# Mutating a minibinder against a DUF1659 domain-containing protein

A surface that mixes carboxylates with exposed hydrocarbon poses a chemical problem: a binder has to cover the nonpolar groups without leaving the charged ones stripped of water and partners. The site studied here, on a DUF1659 domain-containing protein from the Terrabacteria group, is such a surface. All structures and changes in binding are predicted, not measured.

Target sequence: MGKMQLLFSNEVTLDDNRSMRLEYKITENLKADSGEPYYGIQIAKYLGNNVEIDEIKGISYSKDKVEAIIKILYENVVTPISMVEIIDDLITLEAV

Starting 87-residue minibinder: MSEEDREQLRRLMEGVSRFKSVRRRTKYIIEELKTQPFSQEVLLAIRFYAQMVYESDLVSEETKEELRRVLREKRREAREARRRRRR

Predicted complex (target, then binder):
């Protein structure tokens, strides 16, 4: 595992009054052969006693691009179950 | 997003807003998804809305699974249509 930095957190009250907490992190992993960092995304969801985490380890060598994607995920309250398809669409549509 | 896409999304969300419960709103979205084509851009916007549906205890697991299935199917259709238009 590489380095990890929390960029955003959010606490959301659900329609049944449960409180959900989300953490959006940028990850950095070094390429074994070059030592160059490349960046990914982790989302963690905390709801009651449950923790759900998903991660894409390498998306881009551009930290700025990955941070822009994370900001969109945060603004739209994206959770782990949907993150892979949403990130793929954001890249495909060149939204970042 | 094209002007047509923005109008389609506006009309969808206007229809959704007529219902007060998330359960009925979700069923409306599912039926609208089945009856017309959507671009990849509009489907992404609908998936943002769906994030809170999946977390709700007021929507049955069967309805959540149907929403997920229909969105995935429509996404595949939209991606295929997009590829056919490129070059």
């Amino acid at each position: 595992m590489g380095k990890m930095q929390l960029l955003f957190s959010n606490e959301v009250t659900l329609d049944d009054n449960r409180s959900m907490r989300l953490e959006y992190k940028i990850t950095e992993n070094l390429k074994a052969d070059s030592g160059e960092p490349y960046y990914g995304i982790q989302i963690a969801k905390y709801l009651g006693n449950n923790v759900e985490i998903d991660e894409i380890k390498g998306i881009s060598y551009s930290k700025d691009k990955v941070e822009a994607i994370i900001k969109i995920l945060y603004e739209n309250v994206v959770t782990p179950i949907s993150m892979v398809e949403i990130i793929d669409d954001l890249i495909t549509l060149e939204a970042v | 997003m094209s002007e047509e896409d923005r109008e389609q999304l506006r009309r969808l969300m206007e229809g959704v807003s007529r219902f007060k419960s998330v359960r009925r709103r979700t069923k409306y979205i599912i039926e609208e998804l089945k009856t017309q084509p959507f671009s990849q851009e509009v489907l992404l916007a609908i998936r943002f809305y769906a994030q809170m549906v999946y977390e709700s205890d007021l929507v049955s697991e069967e309805t959540k699974e149907e929403l997920r299935r229909v969105l995935r199917e429509k996404r595949r259709e939209a991606r295929e249509a997009r590829r056919r238009r490129r070059r």

The binder meets the target through helix 3, helix 4 and the loop between them. Each mutant is made from, and compared with, the parent sequence, meaning the best design so far. Mutations always refer to the binder.

## Helix 3 and the target's acidic patch

The first mutant combines E41P and Q51Y in helix 3. E41 rests on target L93, while Q51 lies against target V77 and V78 and hydrogen bonds to T79 and S82. The predicted effect on binding, judged against the parent sequence, is a large reduction. P41 still touches L93, but Y51 retains only V77, and binder Q40 loses target D89. Lost hydrogen bonds, a proline-distorted helix or both may be responsible.

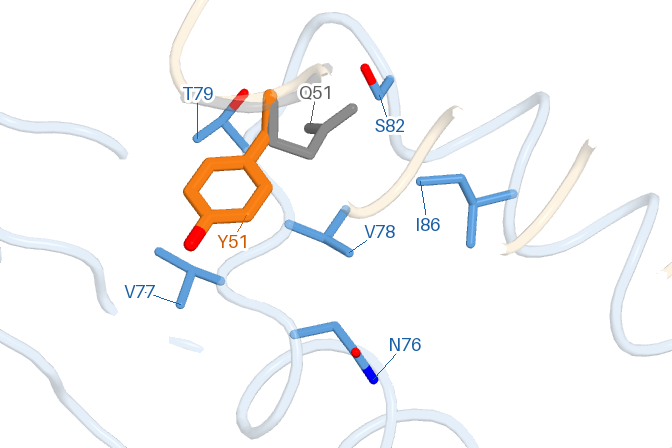
Q51Y is shown near target V77, V78, T79 and S82, with the old side chain gray, the new one orange and target residues blue. Here and below, any dashes link polar atoms that lie close in one sampled model; the text goes by what most predictions agree on, which may be fewer bonds.

R47A shortens a helix 3 arginine that forms a salt bridge with target D89. Predicted affinity after this mutation stands above that of the parent sequence. A47 sits against target I86, binder Y54 gains contact with target I81, and binder R79 hydrogen bonds to target T92. Because binder R75 and R79 already pair with D89, R47 may be redundant, and a small side chain may let the helices settle closer. R47A is carried forward.

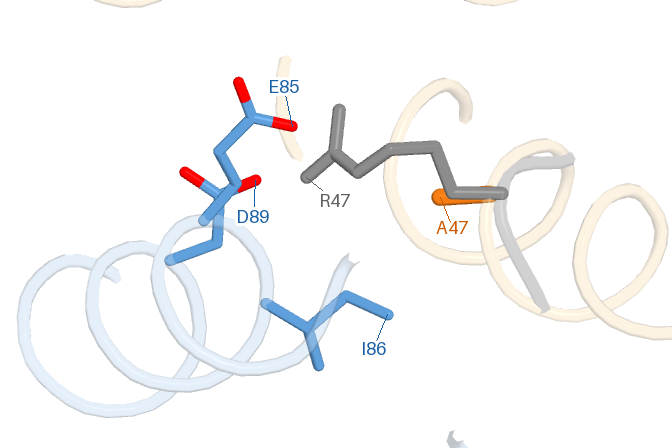
R47A is shown with target E85, I86 and D89.

Q40H and R79K come together. Q40 hydrogen bonds to target D89 and touches L93, while R79, in helix 4, pairs with target D88 and D89 and hydrogen bonds to T92. This mutant is predicted to bind the target more tightly. H40 keeps the hydrogen bond and lies against D89, T92 and L93, whereas K79 retains only the D88 salt bridge. The polar ring plausibly suits this mixed surface, although neither mutation is tested alone. Both join R47A in the parent sequence.

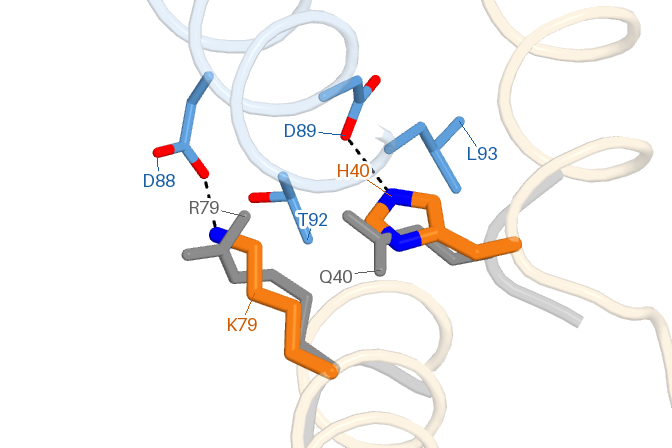
Q40H and R79K are shown with target D88, D89, T92 and L93.

L44I and R75E alter a helix 3 leucine lying on target D89 and L93, and a helix 4 arginine bridging target E85 and D89. If we introduce both, the prediction is much looser binding. No reliable bound arrangement emerges, so the new contacts are unknown. Glutamate probably repels the acidic patch, and β-branched isoleucine may also fit the helix poorly.

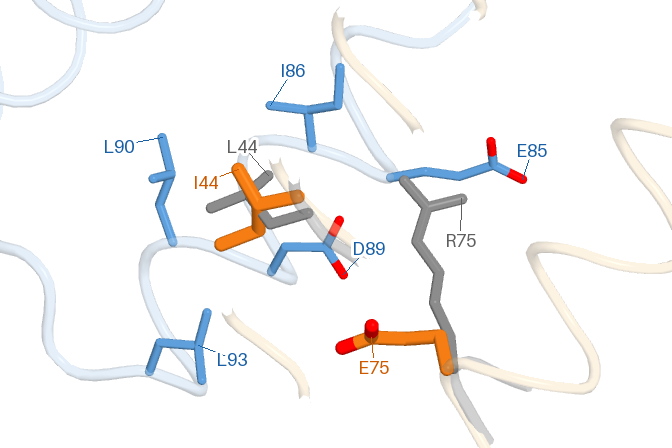
L44I and R75E are overlaid on the parent pose, near target E85, D89 and L93.

H40F replaces the histidine that hydrogen bonds to target D89 and touches T92 and L93. With this mutation, the modelled complex seems far more loosely bound. The binder shifts: F40 contacts target D89, L90 and L93 without the hydrogen bond, and binder L44 moves to target N76 and I86. Glutamine and histidine both donate a hydrogen bond here, which suggests that this polar link helps position helix 3.

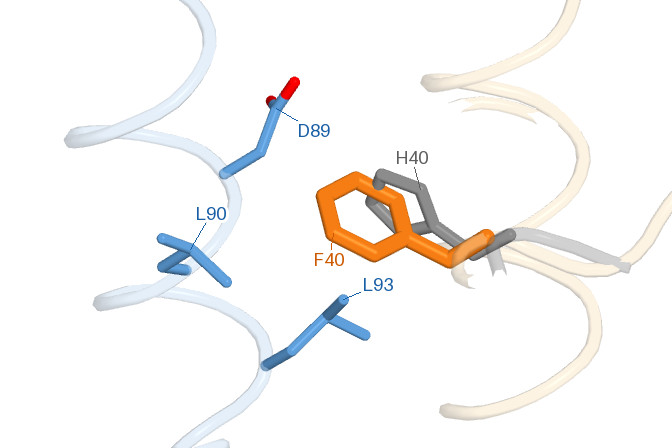
H40F is shown with target D89, L90 and L93, with the parent binder overlaid on the new pose.

## The central contacts and the binder's tail

Y54A removes a helix 3 ring that leans on target I81. The computed effect on binding is a large reduction. A54 scarcely reaches I81, and the salt bridge between binder R68 and target E85 disappears. Tyrosine may fill space and support neighbouring side chains in a way that a methyl group cannot.

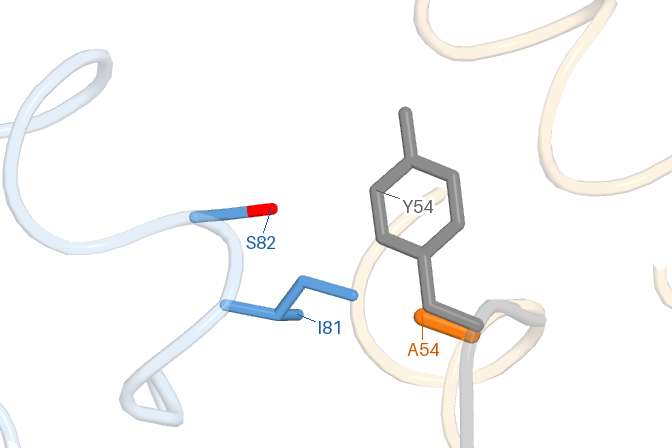
Y54A is shown beside target I81 and S82.

F48M is paired with R68Y. F48, in helix 3, nestles against target N76, V78 and I86, while R68, in helix 4, touches target I81, hydrogen bonds to its backbone and pairs with E85. Predicted affinity stands far below that of the parent sequence. M48 loses V78, Y68 makes only a hydrogen bond to E85, and binder Y54 and E55 lose target I81 and T79, respectively. Flexible methionine may fill the site less well than a ring, but the two contributions cannot be separated.

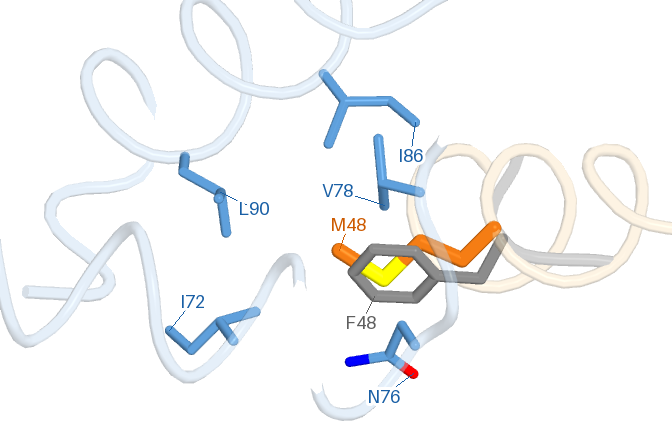
F48M is shown among target I72, N76, V78, I86 and L90.

R68N changes the same arginine, with its links to target I81 and E85, and R86V changes a tail residue with no lasting target contact. This mutant is expected to bind about as well as the parent sequence, which is retained. Neither new residue engages the target steadily, but binder L44, Q51 and M52 gain target I86, V77 and V12, respectively, perhaps in compensation. R68 thus appears dispensable. Binder Y54 also loses target I81 here, so lost contacts alone do not explain the cost of Y54A.

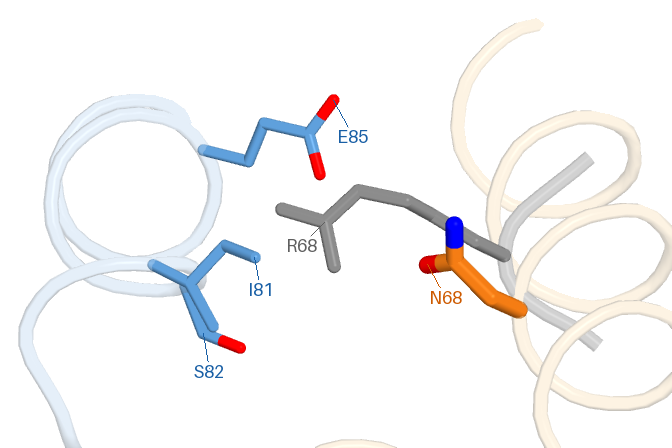
R68N is shown with target I81, S82 and E85.

R86Q alters only that unengaged tail residue. If we introduce it, predicted binding holds roughly steady. Q86 likewise finds no stable partner, consistent with a position outside the interface, and the mutation is not kept.

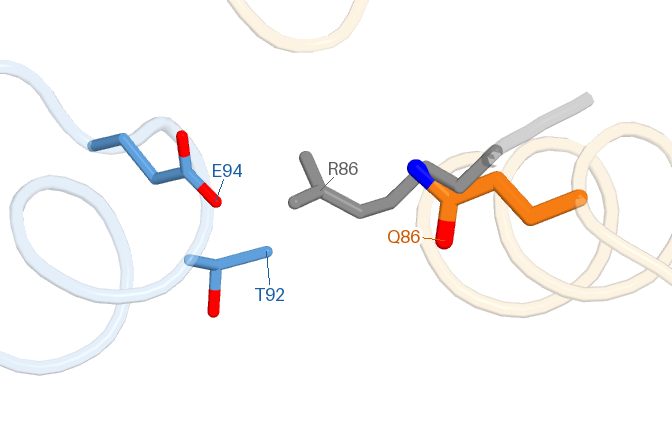
R86Q is shown with target T92 and E94.

## Helix 3 and the adjoining loop

H40F returns alongside L58S. H40 contacts target D89, T92 and L93, and the loop residue L58 rests against target D15. With both mutations, the modelled complex seems much more loosely bound. F40 again lacks the D89 hydrogen bond, and S58 makes no persistent contact. H40F alone is enough for a large loss, so the effect of L58S remains unclear.

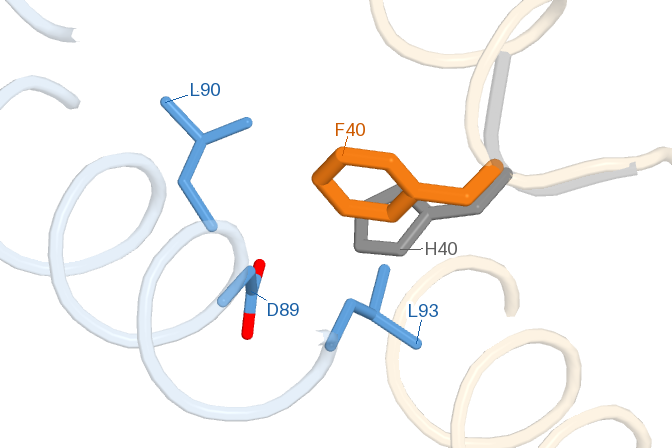
H40F is shown near target D89, L90 and L93, with the parent binder superimposed on the new pose.

Q51K is combined with D57Q. Q51 touches target V78 and I86 and hydrogen bonds to T79 and S82, while D57, in the loop, pairs with target R18 but lies near the like-charged D16. The predicted effect on binding is a large reduction. The binder cannot be placed with confidence. Lysine may disrupt the hydrogen bonds at position 51, and losing the R18 salt bridge could add to the cost.

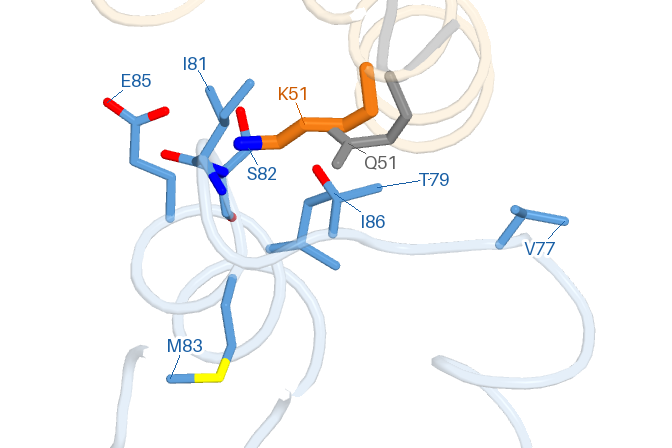
Q51K is overlaid on the parent pose, near target T79, I81, S82 and I86.

F48L and L58P change the ring that meets target N76, V78 and I86, and the leucine beside target D15. Computed affinity after these mutations stands below that of the parent sequence. L48 misses V78, P58 leaves D15, and binder E55 loses its hydrogen bonds to target R18 and T79. Leucine, like methionine, may lack the breadth of phenylalanine, although proline could also reshape the loop.

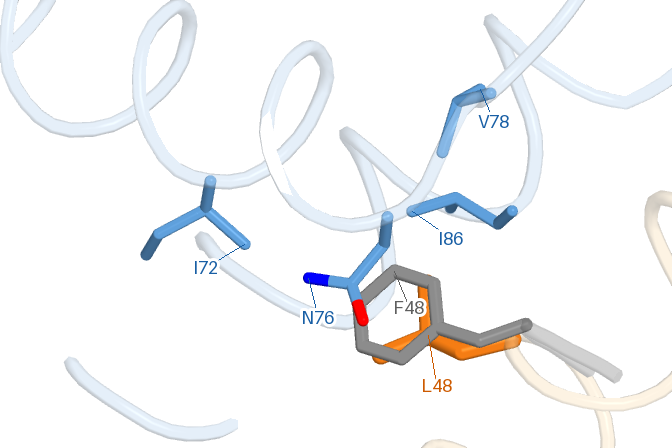
F48L is shown with target I72, N76, V78 and I86.

E41L replaces the glutamate that lies against target L93. This mutant is predicted to bind more loosely. L41 only grazes L93, and binder Q51, Y54 and R75 lose packing against target I86, I81 and D89, respectively. Glutamate's unbranched chain may reach L93 more easily, but the local contacts do not explain the distant changes.

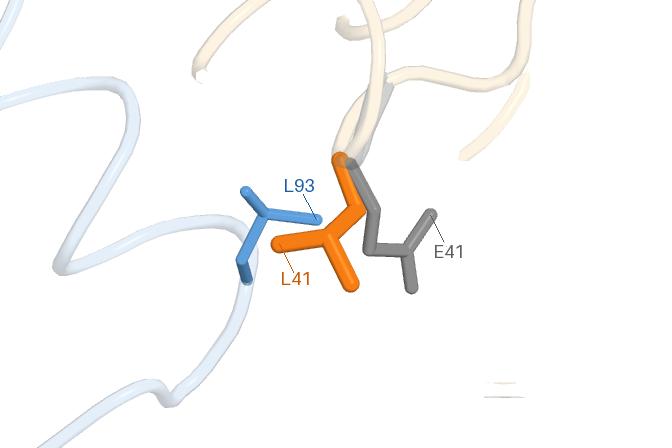
E41L is shown beside target L93.

Q51K alone replaces the amide that hydrogen bonds to target S82 and to both the backbone and side chain of T79. If we introduce it, we expect much looser binding. Again no dependable placement emerges, so this result does not require D57Q. Glutamine both donates and accepts hydrogen bonds in a compact shape, which probably neither charged lysine nor bulky tyrosine can reproduce.

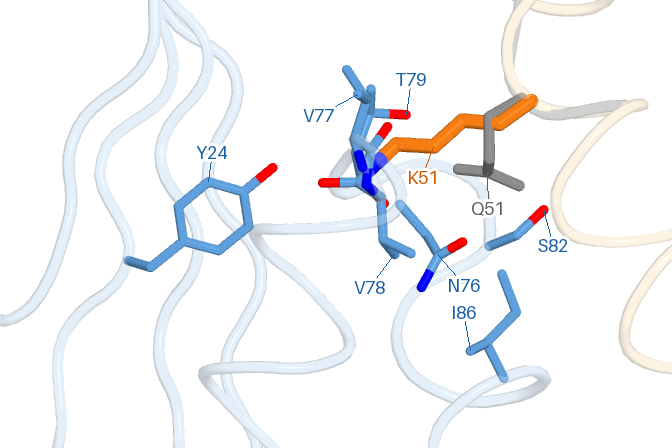
Q51K is overlaid on the parent pose, near target V78, T79, S82 and I86.

## Side chains facing the acidic helix

R72L and K79D alter helix 4 residues that form salt bridges with target E85 and D88, respectively. With this pair, the modelled complex seems far more loosely bound. L72 hardly meets E85, D79 has no steady partner, and binder H40 and L44 lose packing against target D89. Removing positive charge while adding a carboxylate likely makes helix 4 a poorer match for the acidic surface.

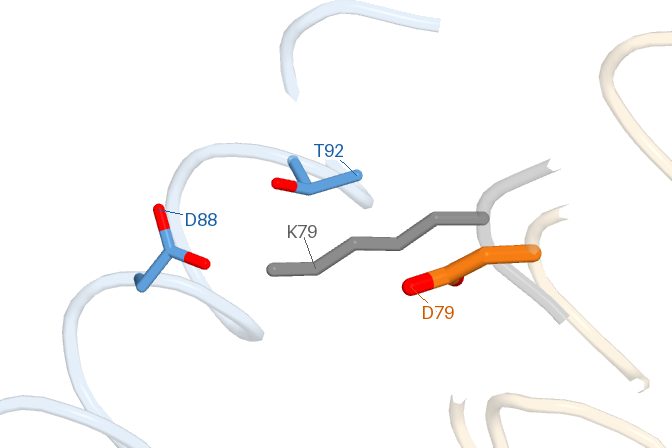
K79D is shown with target D88 and T92.

L44E replaces the leucine that covers target D89 and L93. The predicted effect on binding is a large reduction. The binder's position becomes uncertain, so no new contacts can be assigned. A carboxylate here would plausibly repel D89 and give up hydrophobic contact with L93.

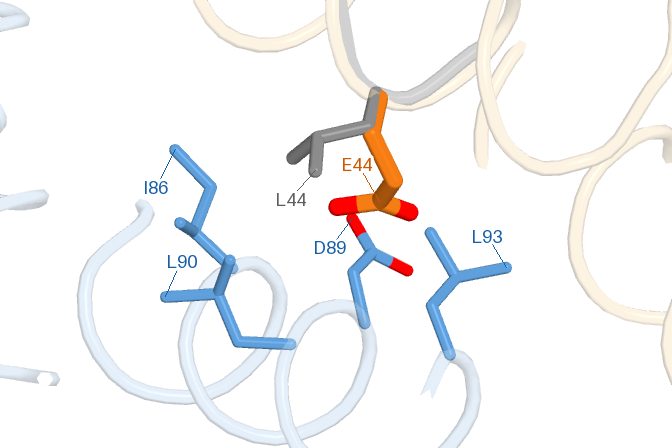
L44E is overlaid on the parent pose, near target I86, D89, L90 and L93.

## The interface as a whole

The best design carries Q40H, R47A and R79K, and its predicted binding is far better than that of the starting design.

Final sequence: MSEEDREQLRRLMEGVSRFKSVRRRTKYIIEELKTQPFSHEVLLAIAFYAQMVYESDLVSEETKEELRRVLREKRREAKEARRRRRR

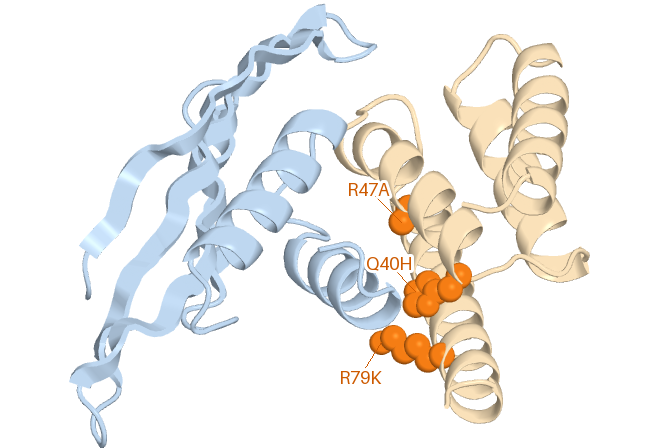
The final complex is shown with the target pale blue, the binder pale orange and the side chains that differ from the start as orange spheres.

The predictions favor a binder whose helix 3 interleaves hydrogen bonding with hydrophobic cover. Single mutations support histidine at 40 beside target D89, glutamine at 51 beside target T79 and S82, leucine at 44 over target L93, and tyrosine at 54 near target I81. They also favor small alanine over arginine at 47, and glutamate over leucine at 41.

Paired mutations suggest, less firmly, keeping phenylalanine at 48 against target V78 and I86, and positive side chains at 72, 75 and 79 opposite target E85, D88 and D89. Binder position 68 tolerates asparagine and 86 tolerates valine or glutamine, while the loop's contribution is unresolved. The predictions disfavor new carboxylates facing the acidic patch, loss of the hydrogen bonds at 40 or 51, removal of the ring at 54 and, tentatively, proline at 41 or 58.